# Nanobody designs against dynein light chain

Target, dynein light chain: MADKSELNINSNDKVVVKSVDMADEQQEVAIQLAQTSLAKFTTEKDVAANIKKEFDRKYLPNWHCIVGRSFGSYVTHETRQFIYFYVNDTAILLFKTS

Starting nanobody, numbered sequentially along the chain: EVQLVESGGGLVQPGGSLRLSCAASGGTSSVYIMGWFRQAPGKEREFVAAILMILAVPAYADSVKGRFTISADNSKNTAYLQMNSLKPEDTAVYYCAKDVLYKPADWGQGTLVTVSS

Predicted structure:
Amino acid sequence: MADKSELNINSNDKVVVKSVDMADEQQEVAIQLAQTSLAKFTTEKDVAANIKKEFDRKYLPNWHCIVGRSFGSYVTHETRQFIYFYVNDTAILLFKTS
Amino acid sequence: EVQLVESGGGLVQPGGSLRLSCAASGGTSSVYIMGWFRQAPGKEREFVAAILMILAVPAYADSVKGRFTISADNSKNTAYLQMNSLKPEDTAVYYCAKDVLYKPADWGQGTLVTVSS
Repeated sequence: MADKSELNINSNDKVVVKSVDMADEQQEVAIQLAQTSLAKFTTEKDVAANIKKEFDRKYLPNWHCIVGRSFGSYVTHETRQFIYFYVNDTAILLFKTS
Repeated sequence: EVQLVESGGGLVQPGGSLRLSCAASGGTSSVYIMGWFRQAPGKEREFVAAILMILAVPAYADSVKGRFTISADNSKNTAYLQMNSLKPEDTAVYYCAKDVLYKPADWGQGTLVTVSS
């Protein structure tokens, strides 16, 4: 049985922002990039890599991204450059350091 | 109040090319996903391609990879679908949609693409 790449055209992804220090437009970019990355890649590592690389390209380095189902974190970040959110059951931590 | 203006469909021979466009207006956000789905007679609507407009990050269905290219012109809020090496199985009504992966999508009315000799 062959696998097919299909995206749910009527997706009802549940997005919950848990903690944020980031401008509204940038938050929306992060959320939508996470949704696209989760649809495109099958491993949490590849999802995190894609989010980090695209943020570095758009907003300049150094961004860091962690993707997983459950993790603790304690990080230092640049002011206005931090978001921690869920897309369904997947947690995404995204922040910038100098 | 989102409005989508689609263009570019038509009749083309196998191996030919078409370029679809979809311009969005009436939305308030600069961060959104545009995409195309297609539906052939008697078949389910299927995903073709999508692009996160602000970053120009694309995604493609396996059946079109290497043949179709989606791109964004953010100055015009317009996405383009370049369809090359067209095959008879690409014949379908192509629907543009806005926010296809994030929220319930806004849909265009569709444009017919017919690939036949």

All structures and effects on binding described here were computed, and none was measured.

## Design 1

Tyr32Arg in CDR1 + Val57Ile in CDR2 had a negative predicted effect relative to the starting parent sequence. The pair added a positive charge and enlarged a branched hydrophobic side chain. Neither sequence could be placed reliably on the target, so contacts offered no explanation.

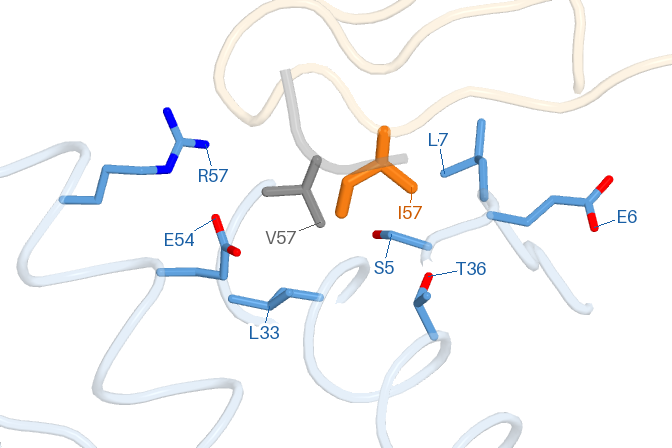
Val57Ile near target Leu33, Thr36 and Glu54, with the old side chain in gray, the new one in orange and target residues in blue. Here and below, any dashes link polar atoms that lie close in one sampled model; only those that persist from model to model count as bonds in the text.

## Design 2

The predicted effect of Leu55Tyr in CDR2 + Pro104Ile in CDR3 was negative. One change introduced an aromatic ring and the other removed a backbone constraint, but the binding position stayed too uncertain to interpret either.

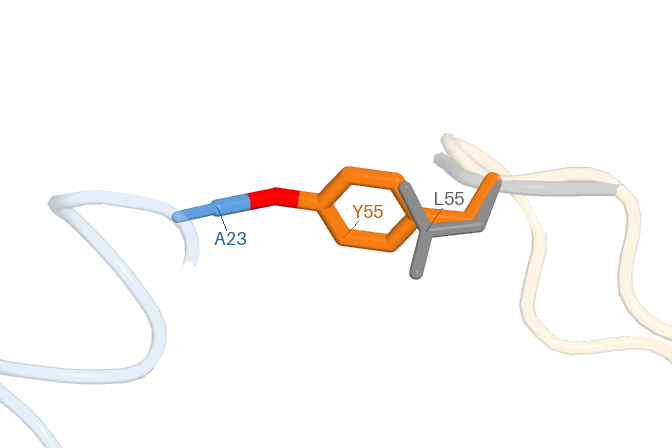
Leu55Tyr near target Ala23, with the old binder overlaid on the new pose.

## Design 3

Ser29Gln in CDR1 + Ile54Val in CDR2 was negative in the prediction. With a longer polar side chain and a shorter hydrophobic one, the nanobody still lacked a dependable pose. The starting sequence remained the parent.

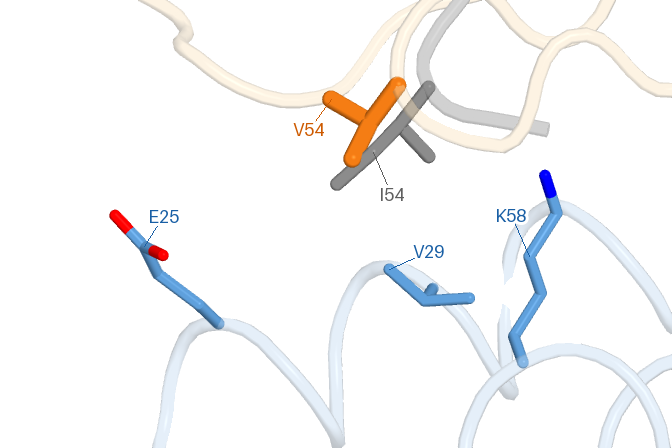
Ile54Val with target Glu25, Val29 and Lys58.

## Design 4

Ala97Glu + Ala105Pro, both in CDR3, had a large positive predicted effect and became the parent sequence. The nanobody now took up a credible position on the target. Its Glu97 grazed target Leu7 and its Pro105 rested against target Ser11, both in a loop near the target's N-terminus.

These modest contacts hardly accounted for so large a gain. The changes lay near opposite ends of CDR3 and may have favored a loop shape that fitted the target, though their contributions could not be separated.

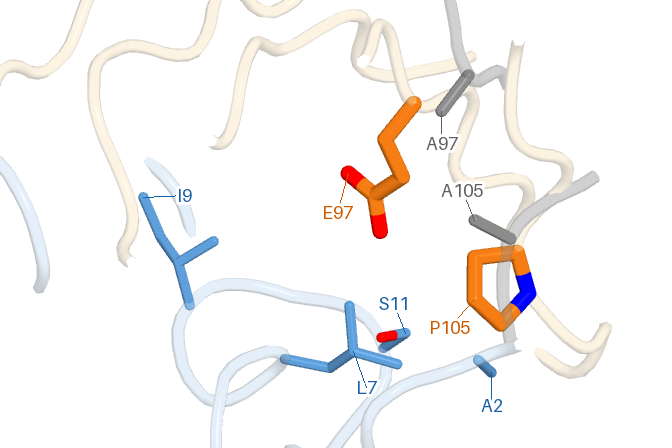
Ala97Glu + Ala105Pro with target Leu7, Ile9 and Ser11.

## Design 5

For Ile33Gly in CDR1 + Asp99Gln in CDR3, the predicted effect was strongly negative. In the parent, binder Ile33 lay against target Asn10 and Gln32. Binder Asp99 also touched target Asn10, and it hydrogen-bonded to the backbone of target Ser11 and, through its own backbone, to target Gln32. The variant had no reliable pose. Removing the isoleucine side chain may have left a gap between the target's loop and helix, and the longer glutamine may also have fitted poorly.

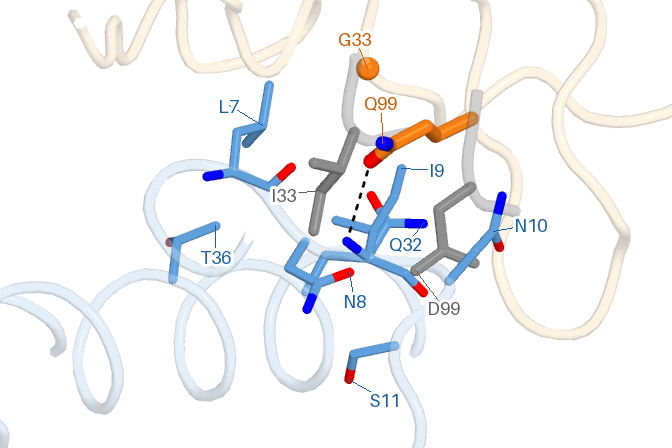
Ile33Gly + Asp99Gln with target Asn10, Ser11 and Gln32.

## Design 6

Ile33Gly + Leu101Arg also had a large negative predicted effect. Binder Leu101, in CDR3, had covered Glu28, Ile31 and Gln32 on the target helix. Arginine could in principle pair with that glutamate, yet the placement became uncertain. Since Ile33Gly again removed the side chain facing target Asn10 and Gln32, the arginine could not be judged separately.

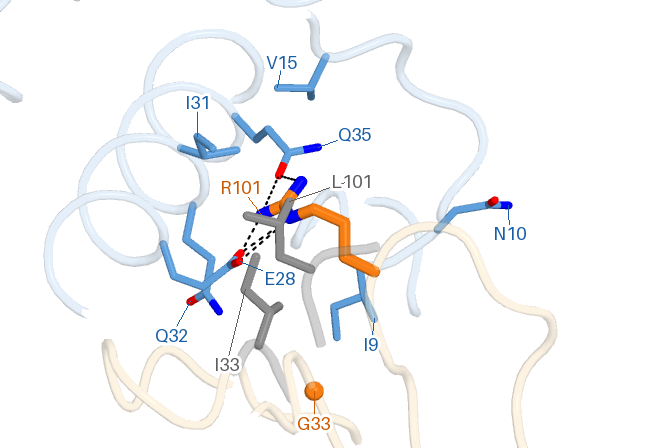
Ile33Gly + Leu101Arg with target Asn10, Glu28, Ile31 and Gln32.

## Design 7

The prediction for Ser29Lys + Val57Gly was strongly negative. Binder Ser29 had only brushed target Glu28, whereas binder Val57 had nestled against target Leu33, Thr36 and Glu54. No trustworthy pose remained. Glycine, which removes nonpolar surface and loosens the backbone, seemed the likelier cause because it replaced the more engaged residue.

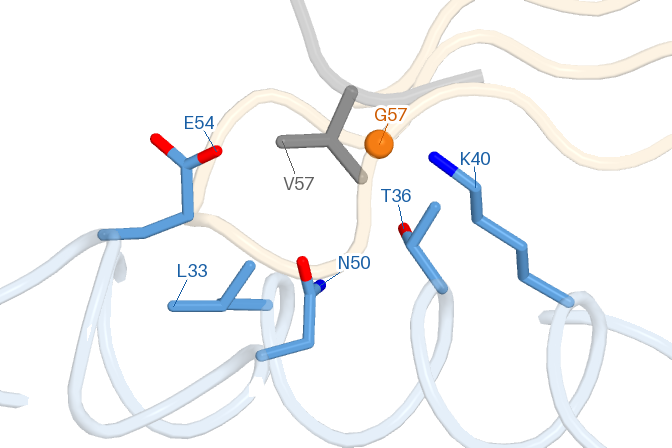
Val57Gly near target Leu33, Thr36 and Glu54, with the variant overlaid on the parent's pose.

## Design 8

Ile33Thr + Leu52Ile produced a large negative predicted effect. Binder Leu52, in CDR2, had lain against target Gln32 and Leu33, while binder Ile33 met target Gln32 and Asn10. Threonine is smaller and more polar than isoleucine, and isoleucine branches closer to the backbone than leucine. The pose became unreliable, suggesting that the fit around target Gln32 was sensitive even to modest changes.

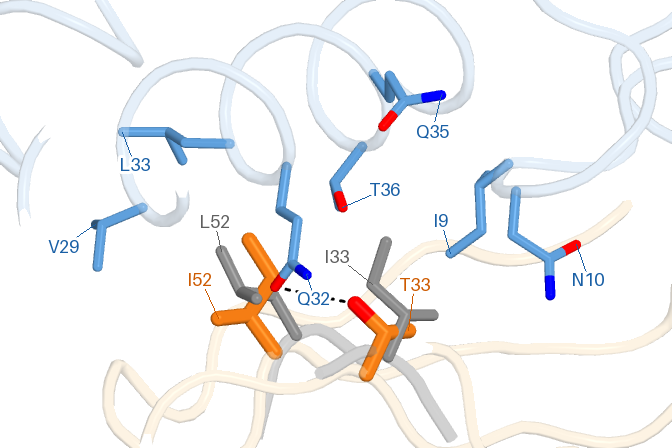
Ile33Thr + Leu52Ile with target Asn10, Gln32 and Leu33.

## Design 9

With Val31His + Leu55Tyr, the predicted effect was strongly negative. Binder Val31, in CDR1, had contacted target Glu28 and Val29. Binder Leu55 had sat among target Val29, Leu33 and Lys58, with a backbone hydrogen bond to target Arg57. The variant could not be positioned with confidence. Larger, more polar rings may have suited this partly hydrophobic surface less well than the aliphatic side chains did.

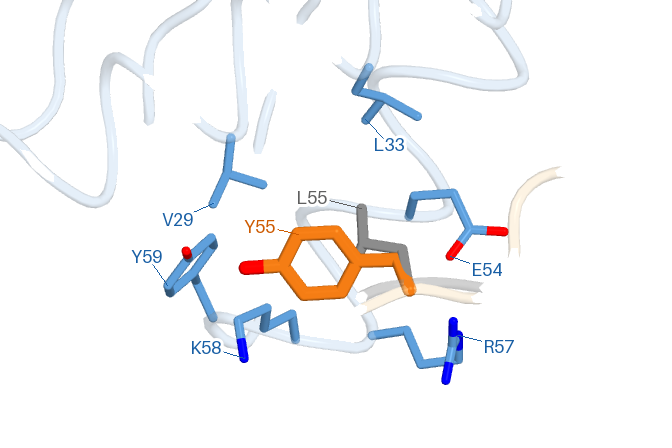
Leu55Tyr near target Val29, Leu33 and Lys58, with the variant overlaid on the parent's pose.

## Design 10

Pro58Ala in CDR2 + Asp99Ala in CDR3 had a positive predicted effect, and both changes entered the parent sequence. Binder Pro58 had lightly touched target Thr36 and Lys40, and alanine kept only the touch on the lysine. Binder Ala99 gave up the hydrogen bond to target Ser11 but retained the contact with target Asn10 and the backbone bond to target Gln32.

Elsewhere, binder Ile33 gained contact with target Thr36, binder Ser30 lost a hydrogen bond to target Glu25, and binder Leu101 lost contact with target Gln32. The aspartate was evidently dispensable in this pair. Avoiding a partly buried charge or relaxing CDR2 may have helped, but the contacts alone did not explain the gain.

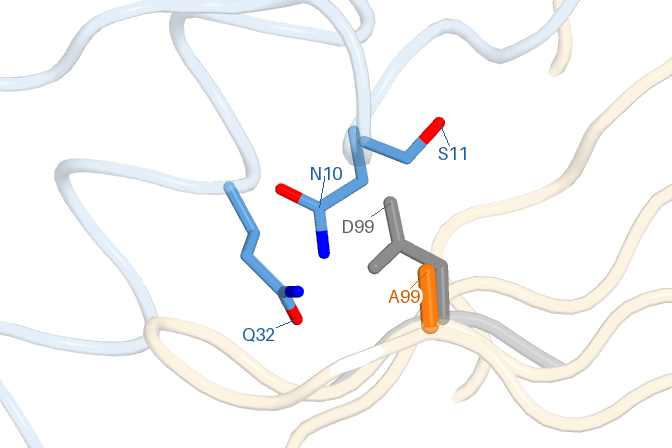
Asp99Ala with target Asn10, Ser11 and Gln32.

## Design 11

The predicted effect of Tyr32Phe + Pro105Lys was about neutral, and the parent sequence was kept. Binder Phe32 preserved the backbone hydrogen bond to target Gln32, which did not involve the tyrosine hydroxyl. Binder Pro105 had by now only skimmed target Ser11, whereas lysine hydrogen-bonded to target Asn8 and Ser11 and lay along target Asn10 and Ser11. The cost of desolvating and ordering a flexible side chain may have offset these additions. The pose evidently did not require proline here.

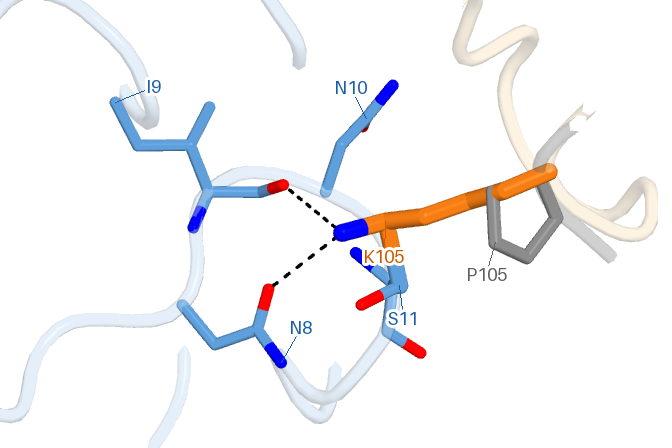
Pro105Lys with target Asn8, Asn10 and Ser11.

## Design 12

Val57Tyr + Tyr102Glu was strongly negative in the prediction. Binder Tyr57 kept valine's contacts with target Leu33 and Glu54, reached target Thr36, Lys40 and Asn50, and hydrogen-bonded to the asparagine. In CDR3, binder Tyr102 had covered Val15 on a target strand, while glutamate, a poor partner for a nonpolar residue, made no lasting contact.

CDR2 gained further contacts, with binder Ile54 meeting target Val29 and the backbones of binder Leu55 and Ala58 bonding to target Arg57 and Lys40, respectively. CDR1 lost ground: binder Val31 left target Glu25, binder Ile33 left target Thr36, and binder Tyr32 lost its backbone bond to target Gln32. The nanobody may have tilted toward CDR2 at the expense of its other loops.

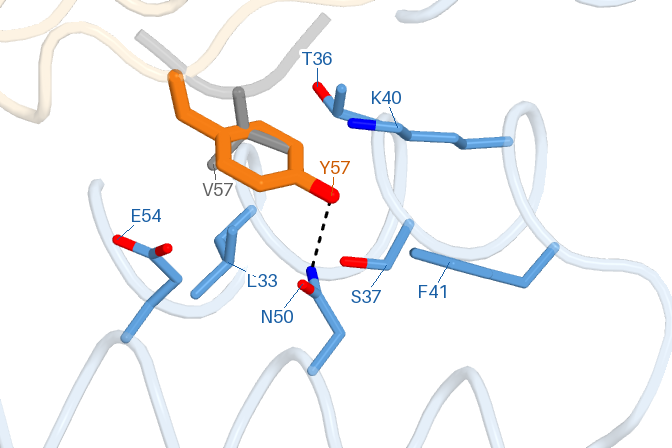
Val57Tyr with target Leu33, Thr36, Lys40, Asn50 and Glu54.

## Design 13

A large negative predicted effect followed Val31Leu + Ala59Val. Both larger side chains kept their partners: target Glu25, Glu28 and Val29 for binder position 31, and target Ala39 and Lys40 for binder position 59 in CDR2. Binder Ala58 gained a backbone hydrogen bond to target Lys40, but binder Tyr32 and Ala99 lost theirs to target Gln32. The added bulk may have shifted the nanobody along the helix and out of register with that glutamine.

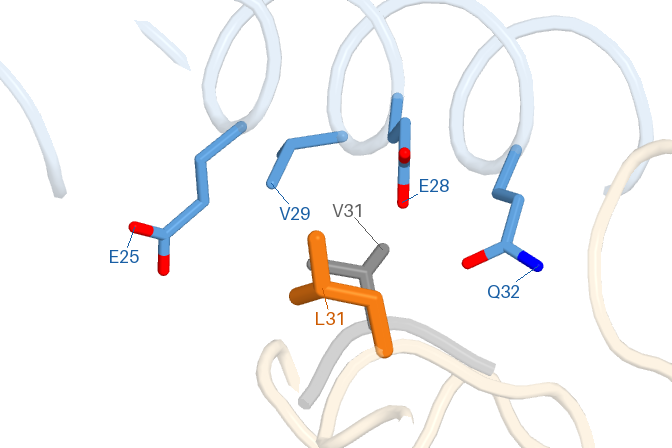
Val31Leu with target Glu25, Glu28, Val29 and Gln32.

## Design 14

Ser30Gly + Leu52Tyr had a strongly negative predicted effect, and the pose became uncertain. Binder Ser30, in CDR1, had made only marginal contact with target Glu25, while binder Leu52 had fitted against target Gln32 and Leu33. Tyrosine may have been the wrong shape for that space, although a more flexible CDR1 could also have contributed.

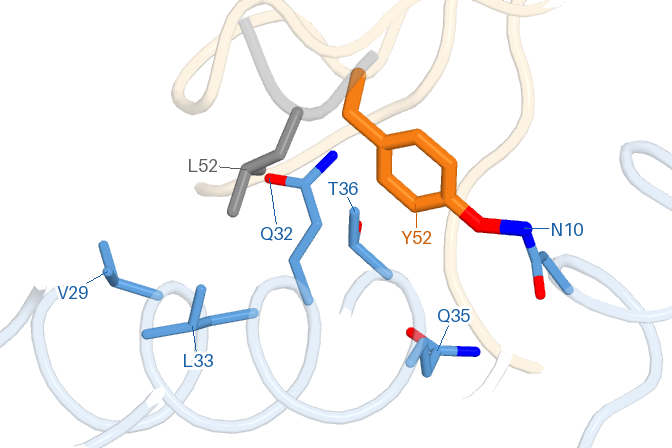
Leu52Tyr with target Gln32, Leu33 and Thr36.

## Design 15

For Leu52Ile + Leu101Tyr, the predicted effect was large and negative. The parent's leucines had met the same target helix, position 52 at target Gln32 and Leu33 and position 101 at target Glu28 and Ile31. Both replacements offered plenty of nonpolar surface, yet no dependable pose emerged. Shape probably mattered as well as hydrophobicity at one or both sites.

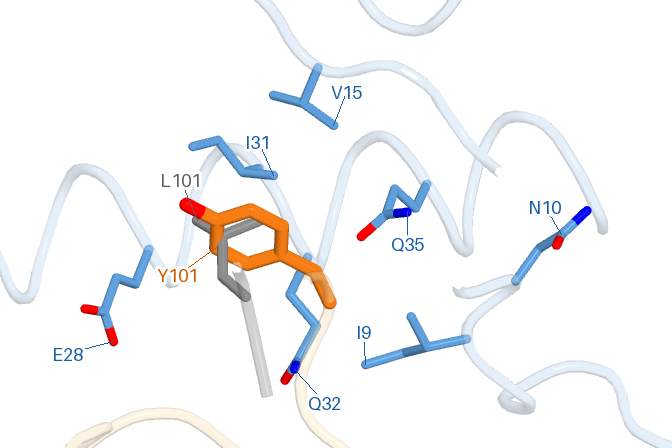
Leu101Tyr with target Glu28, Ile31 and Gln32.

## Design 16

Leu52Arg + Leu101Ile came out strongly negative in the prediction, again without a reliable placement. Arginine put a long, charged side chain where leucine had met target Gln32 and Leu33. Isoleucine moved the branch point of the side chain that had faced target Glu28 and Ile31. The arginine was the more drastic change, but neither was tested alone.

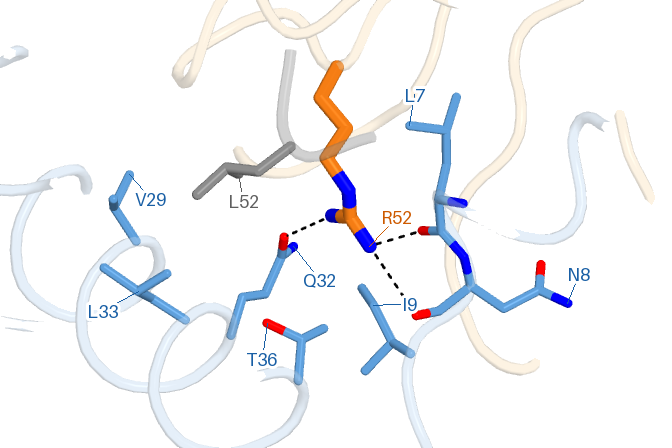
Leu52Arg with target Val29, Gln32 and Leu33.

## Design 17

The predicted effect of Leu55Pro + Tyr102Leu was strongly negative. Binder Leu55 had bridged target Val29, Leu33 and Lys58, and binder Tyr102 had rested on target Val15. The variant's position was uncertain. Proline shortens the side chain and restricts the backbone, while leucine lacks tyrosine's reach and flat face, so either hydrophobic contact could have suffered.

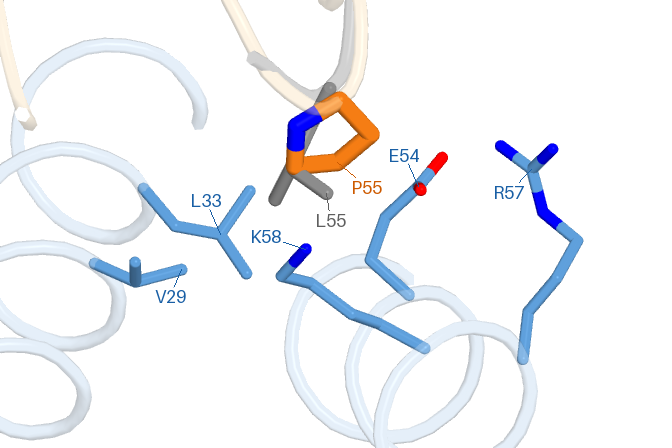
Leu55Pro near target Val29, Leu33 and Lys58, with the variant overlaid on the parent's pose.

## Design 18

Tyr32Glu + Leu52His gave a large negative predicted effect and no convincing pose. Glutamate could in principle keep the backbone bond from binder position 32 to target Gln32, but it removed a ring that may have supported CDR1 and added negative charge near an acidic stretch of helix. Histidine replaced the leucine beside target Gln32 and Leu33 and, like the other substitutions there, may have matched that surface poorly.

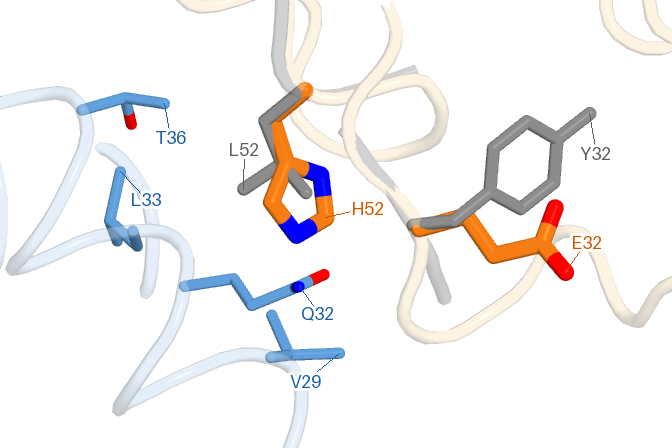
Tyr32Glu + Leu52His near target Val29, Gln32 and Leu33, with the variant overlaid on the parent's pose.

## What the predictions favored

Design 10 was the best overall, carrying Pro58Ala + Ala97Glu + Asp99Ala + Ala105Pro. It had a confidently modelled interface and far better predicted binding than the starting nanobody.

Final sequence: EVQLVESGGGLVQPGGSLRLSCAASGGTSSVYIMGWFRQAPGKEREFVAAILMILAVAAYADSVKGRFTISADNSKNTAYLQMNSLKPEDTAVYYCEKAVLYKPPDWGQGTLVTVSS

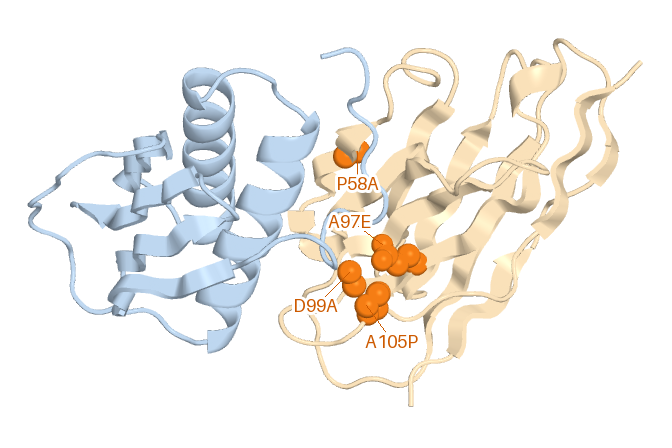
The whole final complex, with the target in pale blue, the binder in pale orange and side chains that differ from the start as orange spheres.

The predicted interface centered on the target helix running from Glu25 to Lys40. Target Gln32 hydrogen-bonded with the backbones of binder Tyr32 and Ala99 and was flanked by binder Ile33 and Leu52. The predictions favored preserving this arrangement, with an aromatic residue at binder position 32 and a small one at 99.

Aliphatic side chains of matching shape were favored along the helices: binder Val31, Leu52, Leu55 and Val57 around target Val29 and Leu33, binder Ile54 against target Lys58, binder Leu101 against target Ile31, and a small binder Ala59 by target Ala39. At the edges, binder Ser29 hydrogen-bonded to target Glu28, binder Tyr102 covered target Val15, and framework Phe37 and Phe47 met target Asn8 and Ile9, respectively. Binder Glu97 and Pro105 together accompanied the appearance of a stable pose, although lysine was later tolerated at 105.

Because changes came in pairs, the evidence against any single one was indirect. The predictions disfavored designs that replaced binder Leu52, Leu55, Val57, Leu101 or Tyr102, shrank binder Ile33, or enlarged binder position 31. Extra peripheral contacts brought no predicted benefit and were best avoided when they came at the cost of the backbone bonds to target Gln32.